The starting design is a 70-residue minibinder with three helices, set against the small subunit of a putative P27-family phage terminase from Bacillota.

Target sequence: MTELEKLRKKIERAINKQMKEKKIDKHAHYKDLVKDYLSLWDIKNKLIQDIEFRGVSIKWSNGDSQGGYKKNESISELLKVNKQMLTILHDLGIRASDLKVVEEDEEL

Starting binder sequence: GEEEEFTEEEREMVEAFPRALRRLYETAREEGESPEEFLREFEEYLEEASDDPAYRRAVLRLLRRILASQ

A model of the two together, with the target as the first chain:
Amino acid sequence: MTELEKLRKKIERAINKQMKEKKIDKHAHYKDLVKDYLSLWDIKNKLIQDIEFRGVSIKWSNGDSQGGYKKNESISELLKVNKQMLTILHDLGIRASDLKVVEEDEEL
Amino acid sequence: GEEEEFTEEEREMVEAFPRALRRLYETAREEGESPEEFLREFEEYLEEASDDPAYRRAVLRLLRRILASQ
Repeated sequence: MTELEKLRKKIERAINKQMKEKKIDKHAHYKDLVKDYLSLWDIKNKLIQDIEFRGVSIKWSNGDSQGGYKKNESISELLKVNKQMLTILHDLGIRASDLKVVEEDEEL
Repeated sequence: GEEEEFTEEEREMVEAFPRALRRLYETAREEGESPEEFLREFEEYLEEASDDPAYRRAVLRLLRRILASQ
């Protein structure tokens, strides 16, 4: 199991724990939202990898002796995916800090 | 409450969005953009990605915090 796959399962467990505490863990709609969140998390990681590989600018050509550089489309897609993931957490009643898997720094 | 324990490597992977923003900025600078040019372009990315002004402000605050830490 890769480190990314291990982390994915850890995130899933953290979300399911919060849903169980809210007594919504068995509700089909909320279970579908969790699946959507994890699918978007997978996509987010792929978009980040693409940006790291191709950078900010991508060479293009339209076949009419025109060419240049354009923005990497993964940048705006990353922003869209991130927004949708936050929207799902909000719909679940979960703040990102409650998952203990995002930008927070607590000494244990 | 119980908390999931995350290693430093796991936290870095989970915090990938701030790292991606940092990498975007670094890549733009390597390609010759000034910080000001990058911020203007990034605002265009945000406008393209979302019409939610609260989201756009939150992402810009995060980016400015990242740039200030450089």

The binder's first helix runs along a largely hydrophobic stretch of the target that includes I48, I51, I75 and L78. Its second helix lies over target residues K71 to K80, while the following loop and the third helix reach target K83. The binder's N-terminal end rests near target L7, K10 and R13. Every structure and every effect on binding described here is computed, not measured. Each round makes one substitution in the binder and compares the result with the working design, the best found so far.

The opening substitution is Y55R, in the third helix. The tyrosine lies against target K83 and L86, and hydrogen-bonds to target N82 and the backbone of L79 and K83. Predicted binding is far weaker, and the starting design stays. The variant has no reliable placement on the target. Arginine can form hydrogen bonds too, but it probably cannot reproduce the fit of a rigid ring tipped with a hydroxyl.

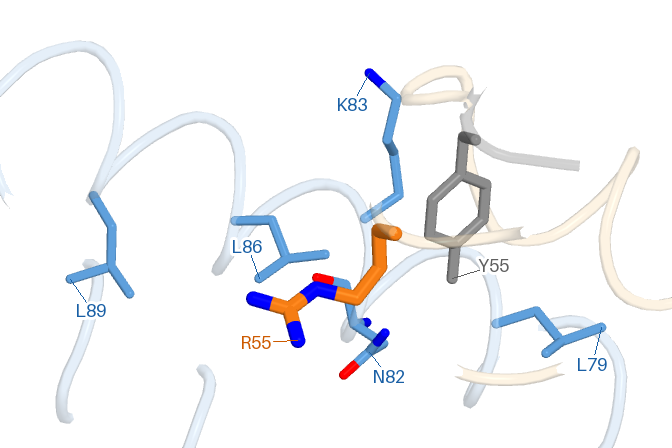
Y55R overlaid on the earlier pose near target L79, N82, K83, L86 and L89, with the old side chain gray, the new one orange and target residues blue. Throughout, dashed lines are the polar contacts of just the one model drawn; some don't hold up in repeat predictions, and the text doesn't count them.

Round two tests E30R, which reverses the charge of a first-helix residue that has no lasting contact with the target. The variant is expected to be a stronger binder and becomes the working design. R30 makes no persistent contact either, but the binder shifts. Its M13, R23 and L24 now meet target L86, I48 and L78, respectively, while some contacts with target L7, K10 and R13 are lost. The benefit appears indirect, and the contacts do not reveal its cause.

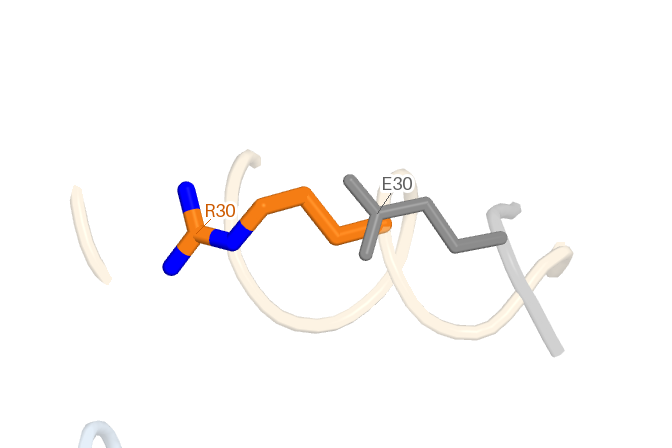
E30R, with no target residue near enough to be drawn.

Y55R is then tried in this new background, where the tyrosine keeps the same partners around target N82 and K83. The substitution is again predicted to be very harmful and is dropped. Once more no trustworthy complex emerges, which suggests that the need for the tyrosine survives the binder's shift.

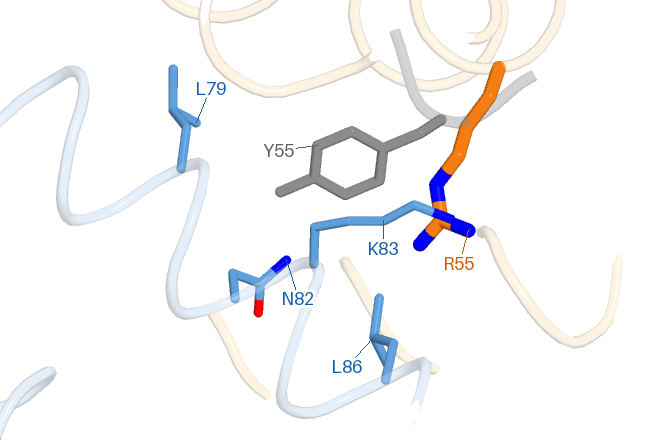
Y55R overlaid on the earlier pose, beside target L79, N82, K83 and L86.

In round four, R23Y replaces a first-helix arginine that lies against target I48 and forms a salt bridge with target E52. The modelled interface deteriorates, so the arginine stays. The tyrosine only grazes E52, and the binder moves, regaining N-terminal contacts but losing those with target L78, L86 and the backbone of S57. A bulky, rigid ring may be awkward to accommodate here.

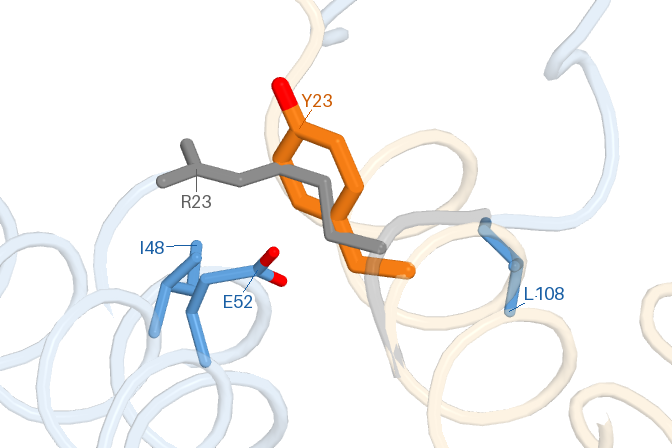
R23Y with target I48, E52 and L108.

R23G removes the same side chain altogether, along with its reach to target I48 and E52. Predicted binding is about the same, and the working design is unchanged. Glycine makes no sustained contact, and a shift takes binder F17 and L24 away from target L78. The salt bridge therefore seems dispensable, and the tyrosine's penalty more likely came from what it added than from what it removed.

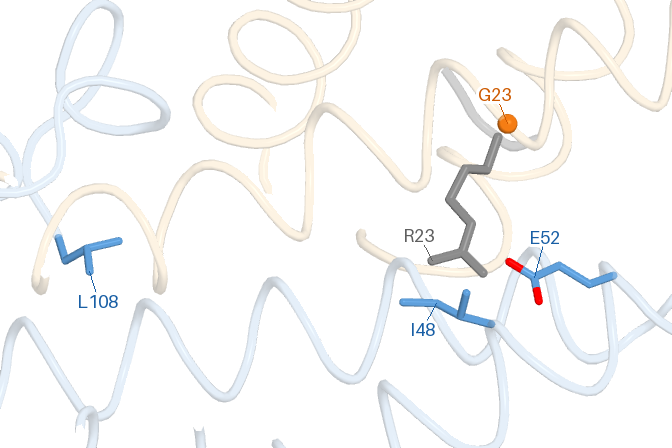
R23G shown against target I48, E52 and L108.

Round six moves to the loop between the second and third helices with D52W. The aspartate rests against target K83 and pairs with its positive charge. This variant is predicted to bind far more weakly and is set aside. It has no dependable pose, plausibly because a large, neutral ring suits neither the lysine nor the local shape of the loop.

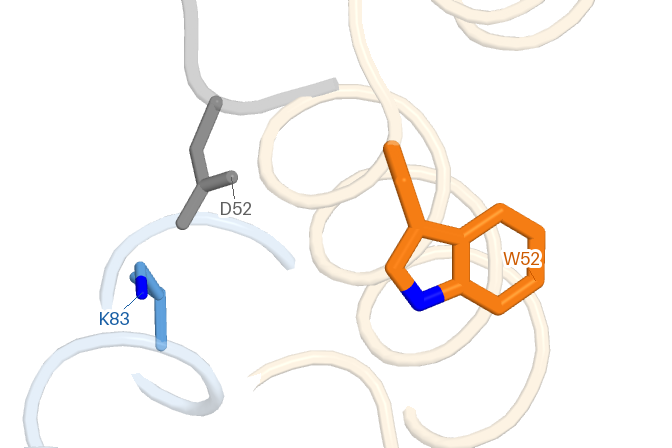
D52W superimposed on the earlier pose, next to target K83.

F42K puts a charged side chain in the second helix, where phenylalanine touches target L79. Predicted binding is much weaker, and the phenylalanine is retained. No convincing arrangement of the two proteins is found. A hydrophobic surface offers little to compensate a lysine for the water it must shed, which is the likely difficulty.

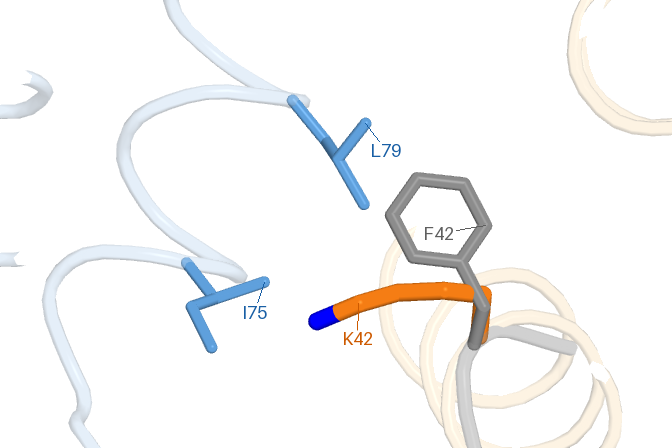
F42K overlaid on the earlier pose, with target I75 and L79.

With A28M, round eight lengthens a small first-helix side chain that contacts target V56. The result is expected to be a weaker binder and is not kept. Methionine still touches V56, but the binder shifts and loses contacts with target L78 and L86. The extra bulk may lever the helix away from its other partners.

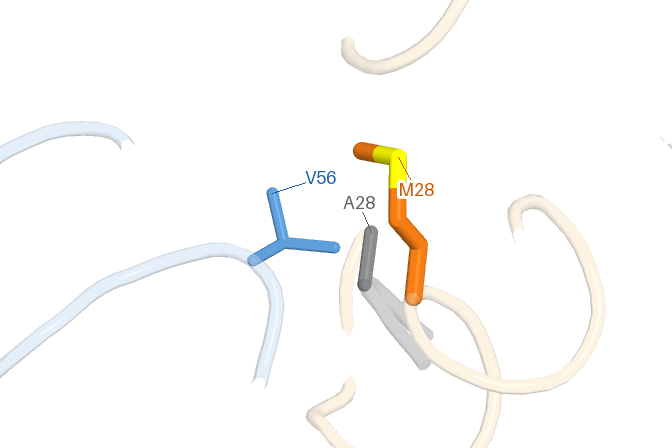
A28M beside target V56.

Round nine returns to the third helix with Y55I, offering a branched hydrocarbon in place of the ring that meets target L79, N82, K83 and L86. The substitution is predicted to be severely harmful, and the tyrosine remains. As with arginine, the complex cannot be modelled with confidence. Neither hydrogen-bonding ability nor hydrophobicity seems sufficient alone, whereas tyrosine combines them in one shape.

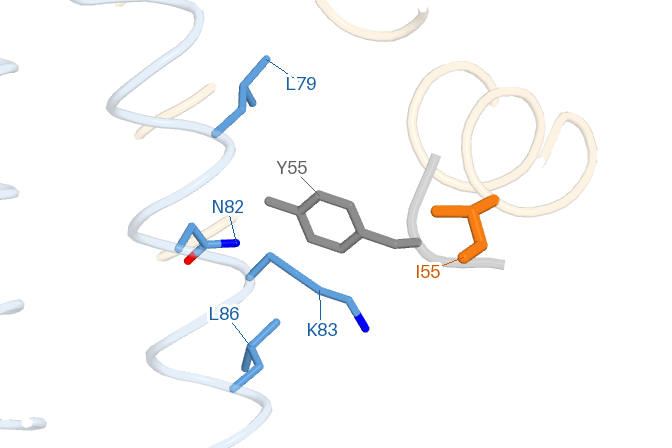
Y55I superimposed on the earlier pose, among target L79, N82, K83 and L86.

Next comes E31R, in the first helix. The glutamate lies against target G55 and V56 and hydrogen-bonds to the backbone of V56 and S57. The variant is predicted to bind more weakly and is discarded. Arginine merely brushes V56 and S57, and the binder slides, gaining N-terminal contacts while losing some with target I48, L78 and L86. A carboxylate can accept hydrogen bonds from backbone NH groups and an arginine side chain cannot, which probably explains the difference.

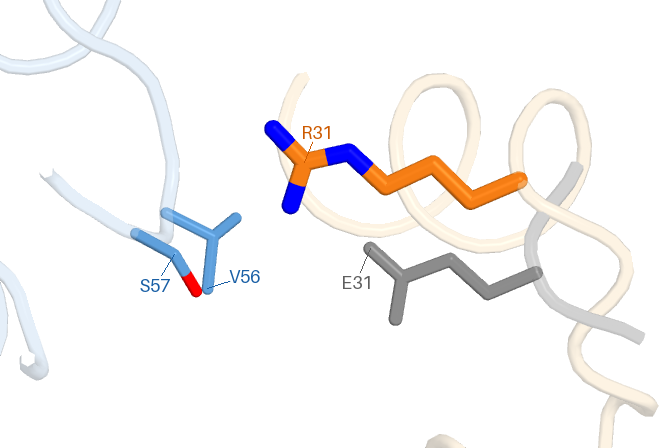
E31R near target V56 and S57, with the old binder overlaid on the new pose.

In round eleven, Y45S trades a second-helix tyrosine, in contact with target K71 and I75, for a much smaller residue. The modelled interface improves, and this variant becomes the working design. Serine touches target I75 and S76. Binder F42 now reaches I75, A49 reaches S76, and E33 hydrogen-bonds to target S57, although E48 loses its hydrogen bond to S76. Removing the ring may let the helix settle more closely.

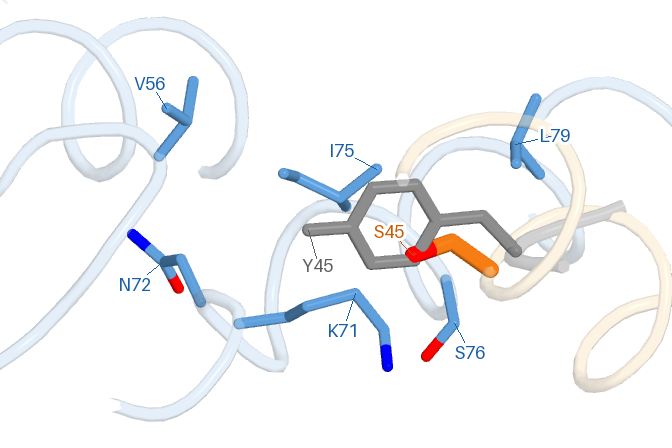
Y45S amid target V56, K71, N72, I75, S76 and L79.

D52E adds one methylene group to the loop residue that forms a salt bridge with target K83, preserving its charge. Predicted binding is far weaker, so the aspartate stays. The variant has no reliable pose. Taken with the tryptophan result, this suggests that the position needs aspartate's short geometry, whether to meet the lysine or to shape the loop, and that charge alone is not enough.

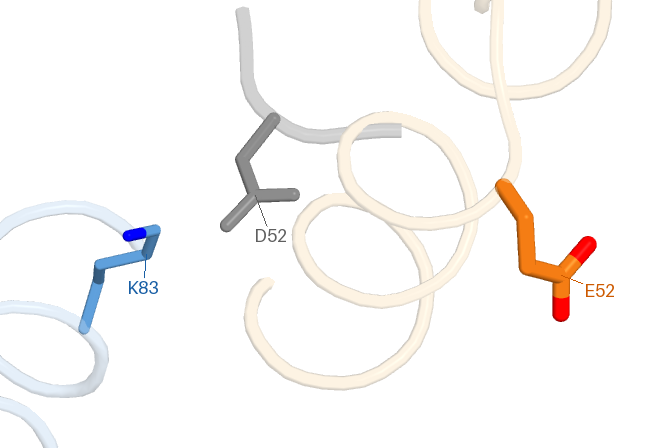
D52E overlaid on the earlier pose, facing target K83.

Round thirteen tests F17L in the middle of the first helix, where the ring touches target K44, L78, L79 and N82. The variant is predicted to bind more tightly and is carried forward. Leucine retains only N82 as a partner, and binder A49 loses touch with target K80. However, binder E12 now lies against target A96 and hydrogen-bonds to the backbone of A96 and S97. The smaller side chain may allow a fit that engages this additional part of the target.

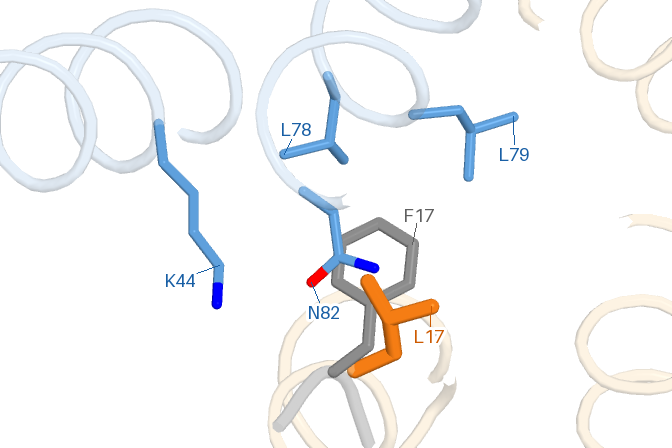
F17L with target K44, L78, L79 and N82.

F42Y adds a hydroxyl to the second-helix ring that now rests on both target I75 and L79. The modelled interface deteriorates sharply, and the substitution is rejected. Tyrosine keeps L79 but loses I75, while binder F38, E41 and S45 part from target V56, K71 and S76, respectively. Together with the lysine result, this points to a snug, nonpolar site that tolerates polar groups poorly.

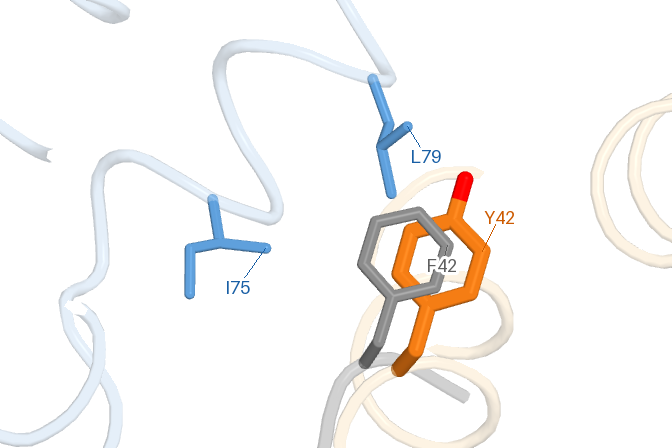
F42Y against target I75 and L79.

Round fifteen makes V14M in the first helix, where valine now touches L108 at the target's C-terminus. The variant is expected to be a much weaker binder, and valine is kept. Methionine loses L108 and only skims target L86. The binder shifts, and despite new contacts with target K80 and K83, its E12 separates from target R95 and A96. The longer side chain probably disturbs the fit around this end of the target.

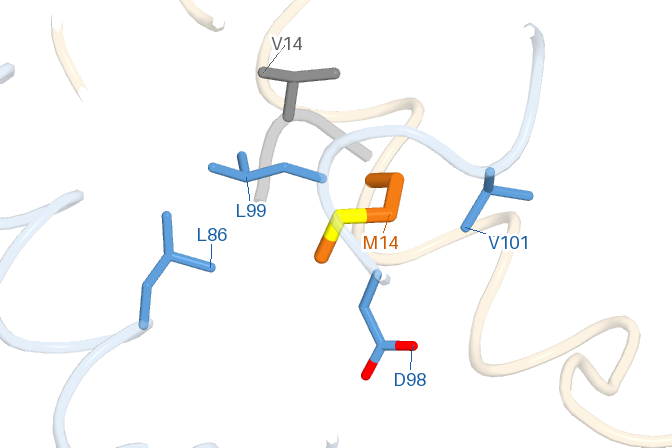
V14M near target L86, D98, L99 and V101, with the old binder superimposed on the new pose.

One helical turn along, P18F replaces a proline that has only glancing contact with target E106 and L108. Predicted binding is much weaker, and the working design stands. The phenylalanine finds no stable partner. The binder moves, picking up target K80 and L89 but again losing the contacts of its E12 with target R95 and A96. Proline may help set the local backbone shape, or the ring may simply be too large.

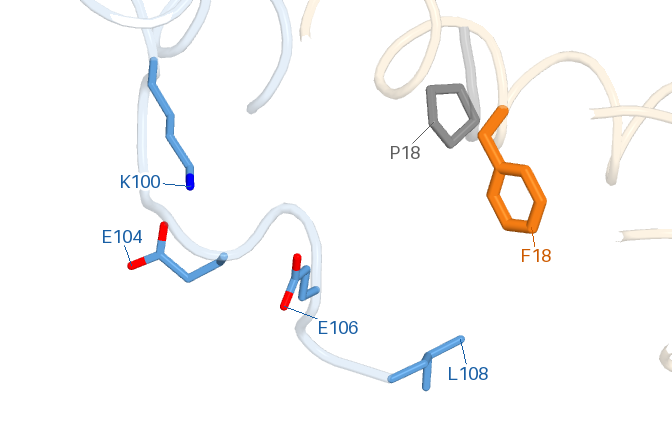
P18F with target K100, E104, E106 and L108.

E15R reverses the charge of a first-helix residue that lies against target A96, S97 and K100. The substitution is predicted to be harmless but brings no clear gain, so it is not adopted. Arginine keeps A96 and S97 while losing K100. Elsewhere, binder P18 gains contact with target E106, and binder E41 loses target K71. Either long side chain can apparently cover this surface, whatever its charge.

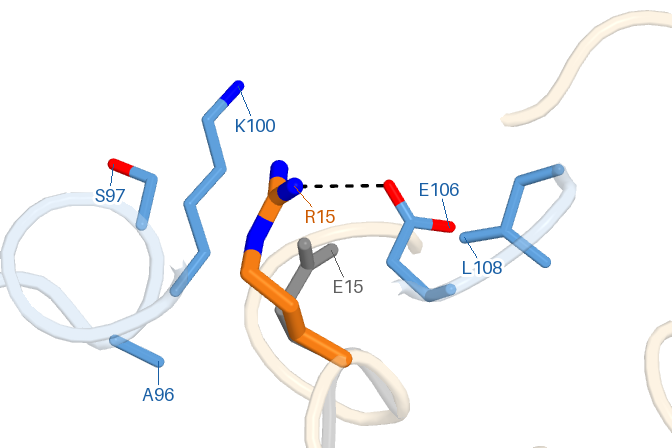
E15R alongside target A96, S97, K100, E106 and L108.

The best design overall carries E30R, Y45S and F17L. It is predicted to bind far more tightly than the starting design, and its interface is modelled with confidence.

Final binder sequence: GEEEEFTEEEREMVEALPRALRRLYETARREGESPEEFLREFEESLEEASDDPAYRRAVLRLLRRILASQ

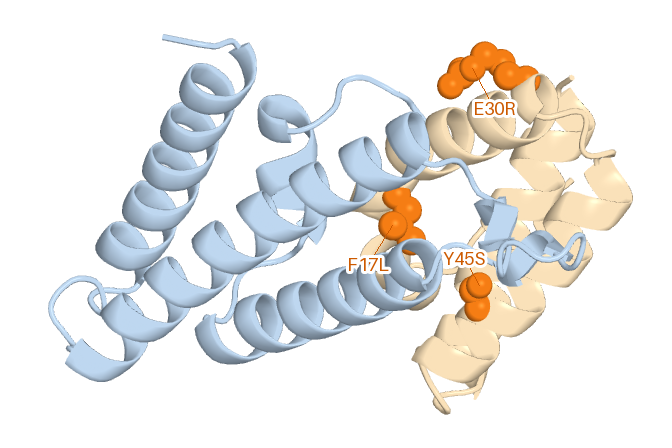
The whole final complex, with the target pale blue, the binder pale orange and the side chains that differ from the start as orange spheres.

For this target, the predictions favor a binder with tyrosine at position 55, hydrogen-bonding to target N82 and the backbone of L79, and a short aspartate at 52, paired with target K83. They favor a nonpolar phenylalanine at 42, over target I75 and L79, and a glutamate at 31, facing the backbone of target V56 and S57. Even the conservative substitutions D52E and F42Y are predicted to be very costly.

Around these anchors, the predictions favor modest size: serine at binder position 45, leucine at 17, alanine at 28, valine at 14 and proline at 18. The choices at 14, 17 and 18 go together with contacts between binder E12 and target R95 to S97, though E12 itself is untested. Arginine at 30 is predicted to help without a steady contact of its own, while position 15 accepts either charge and position 23 can do without its salt bridge. The things to avoid are polar groups at 42, a positive charge at 31, replacements for D52 or Y55, a ring at 23, and added bulk at 14, 18 or 28.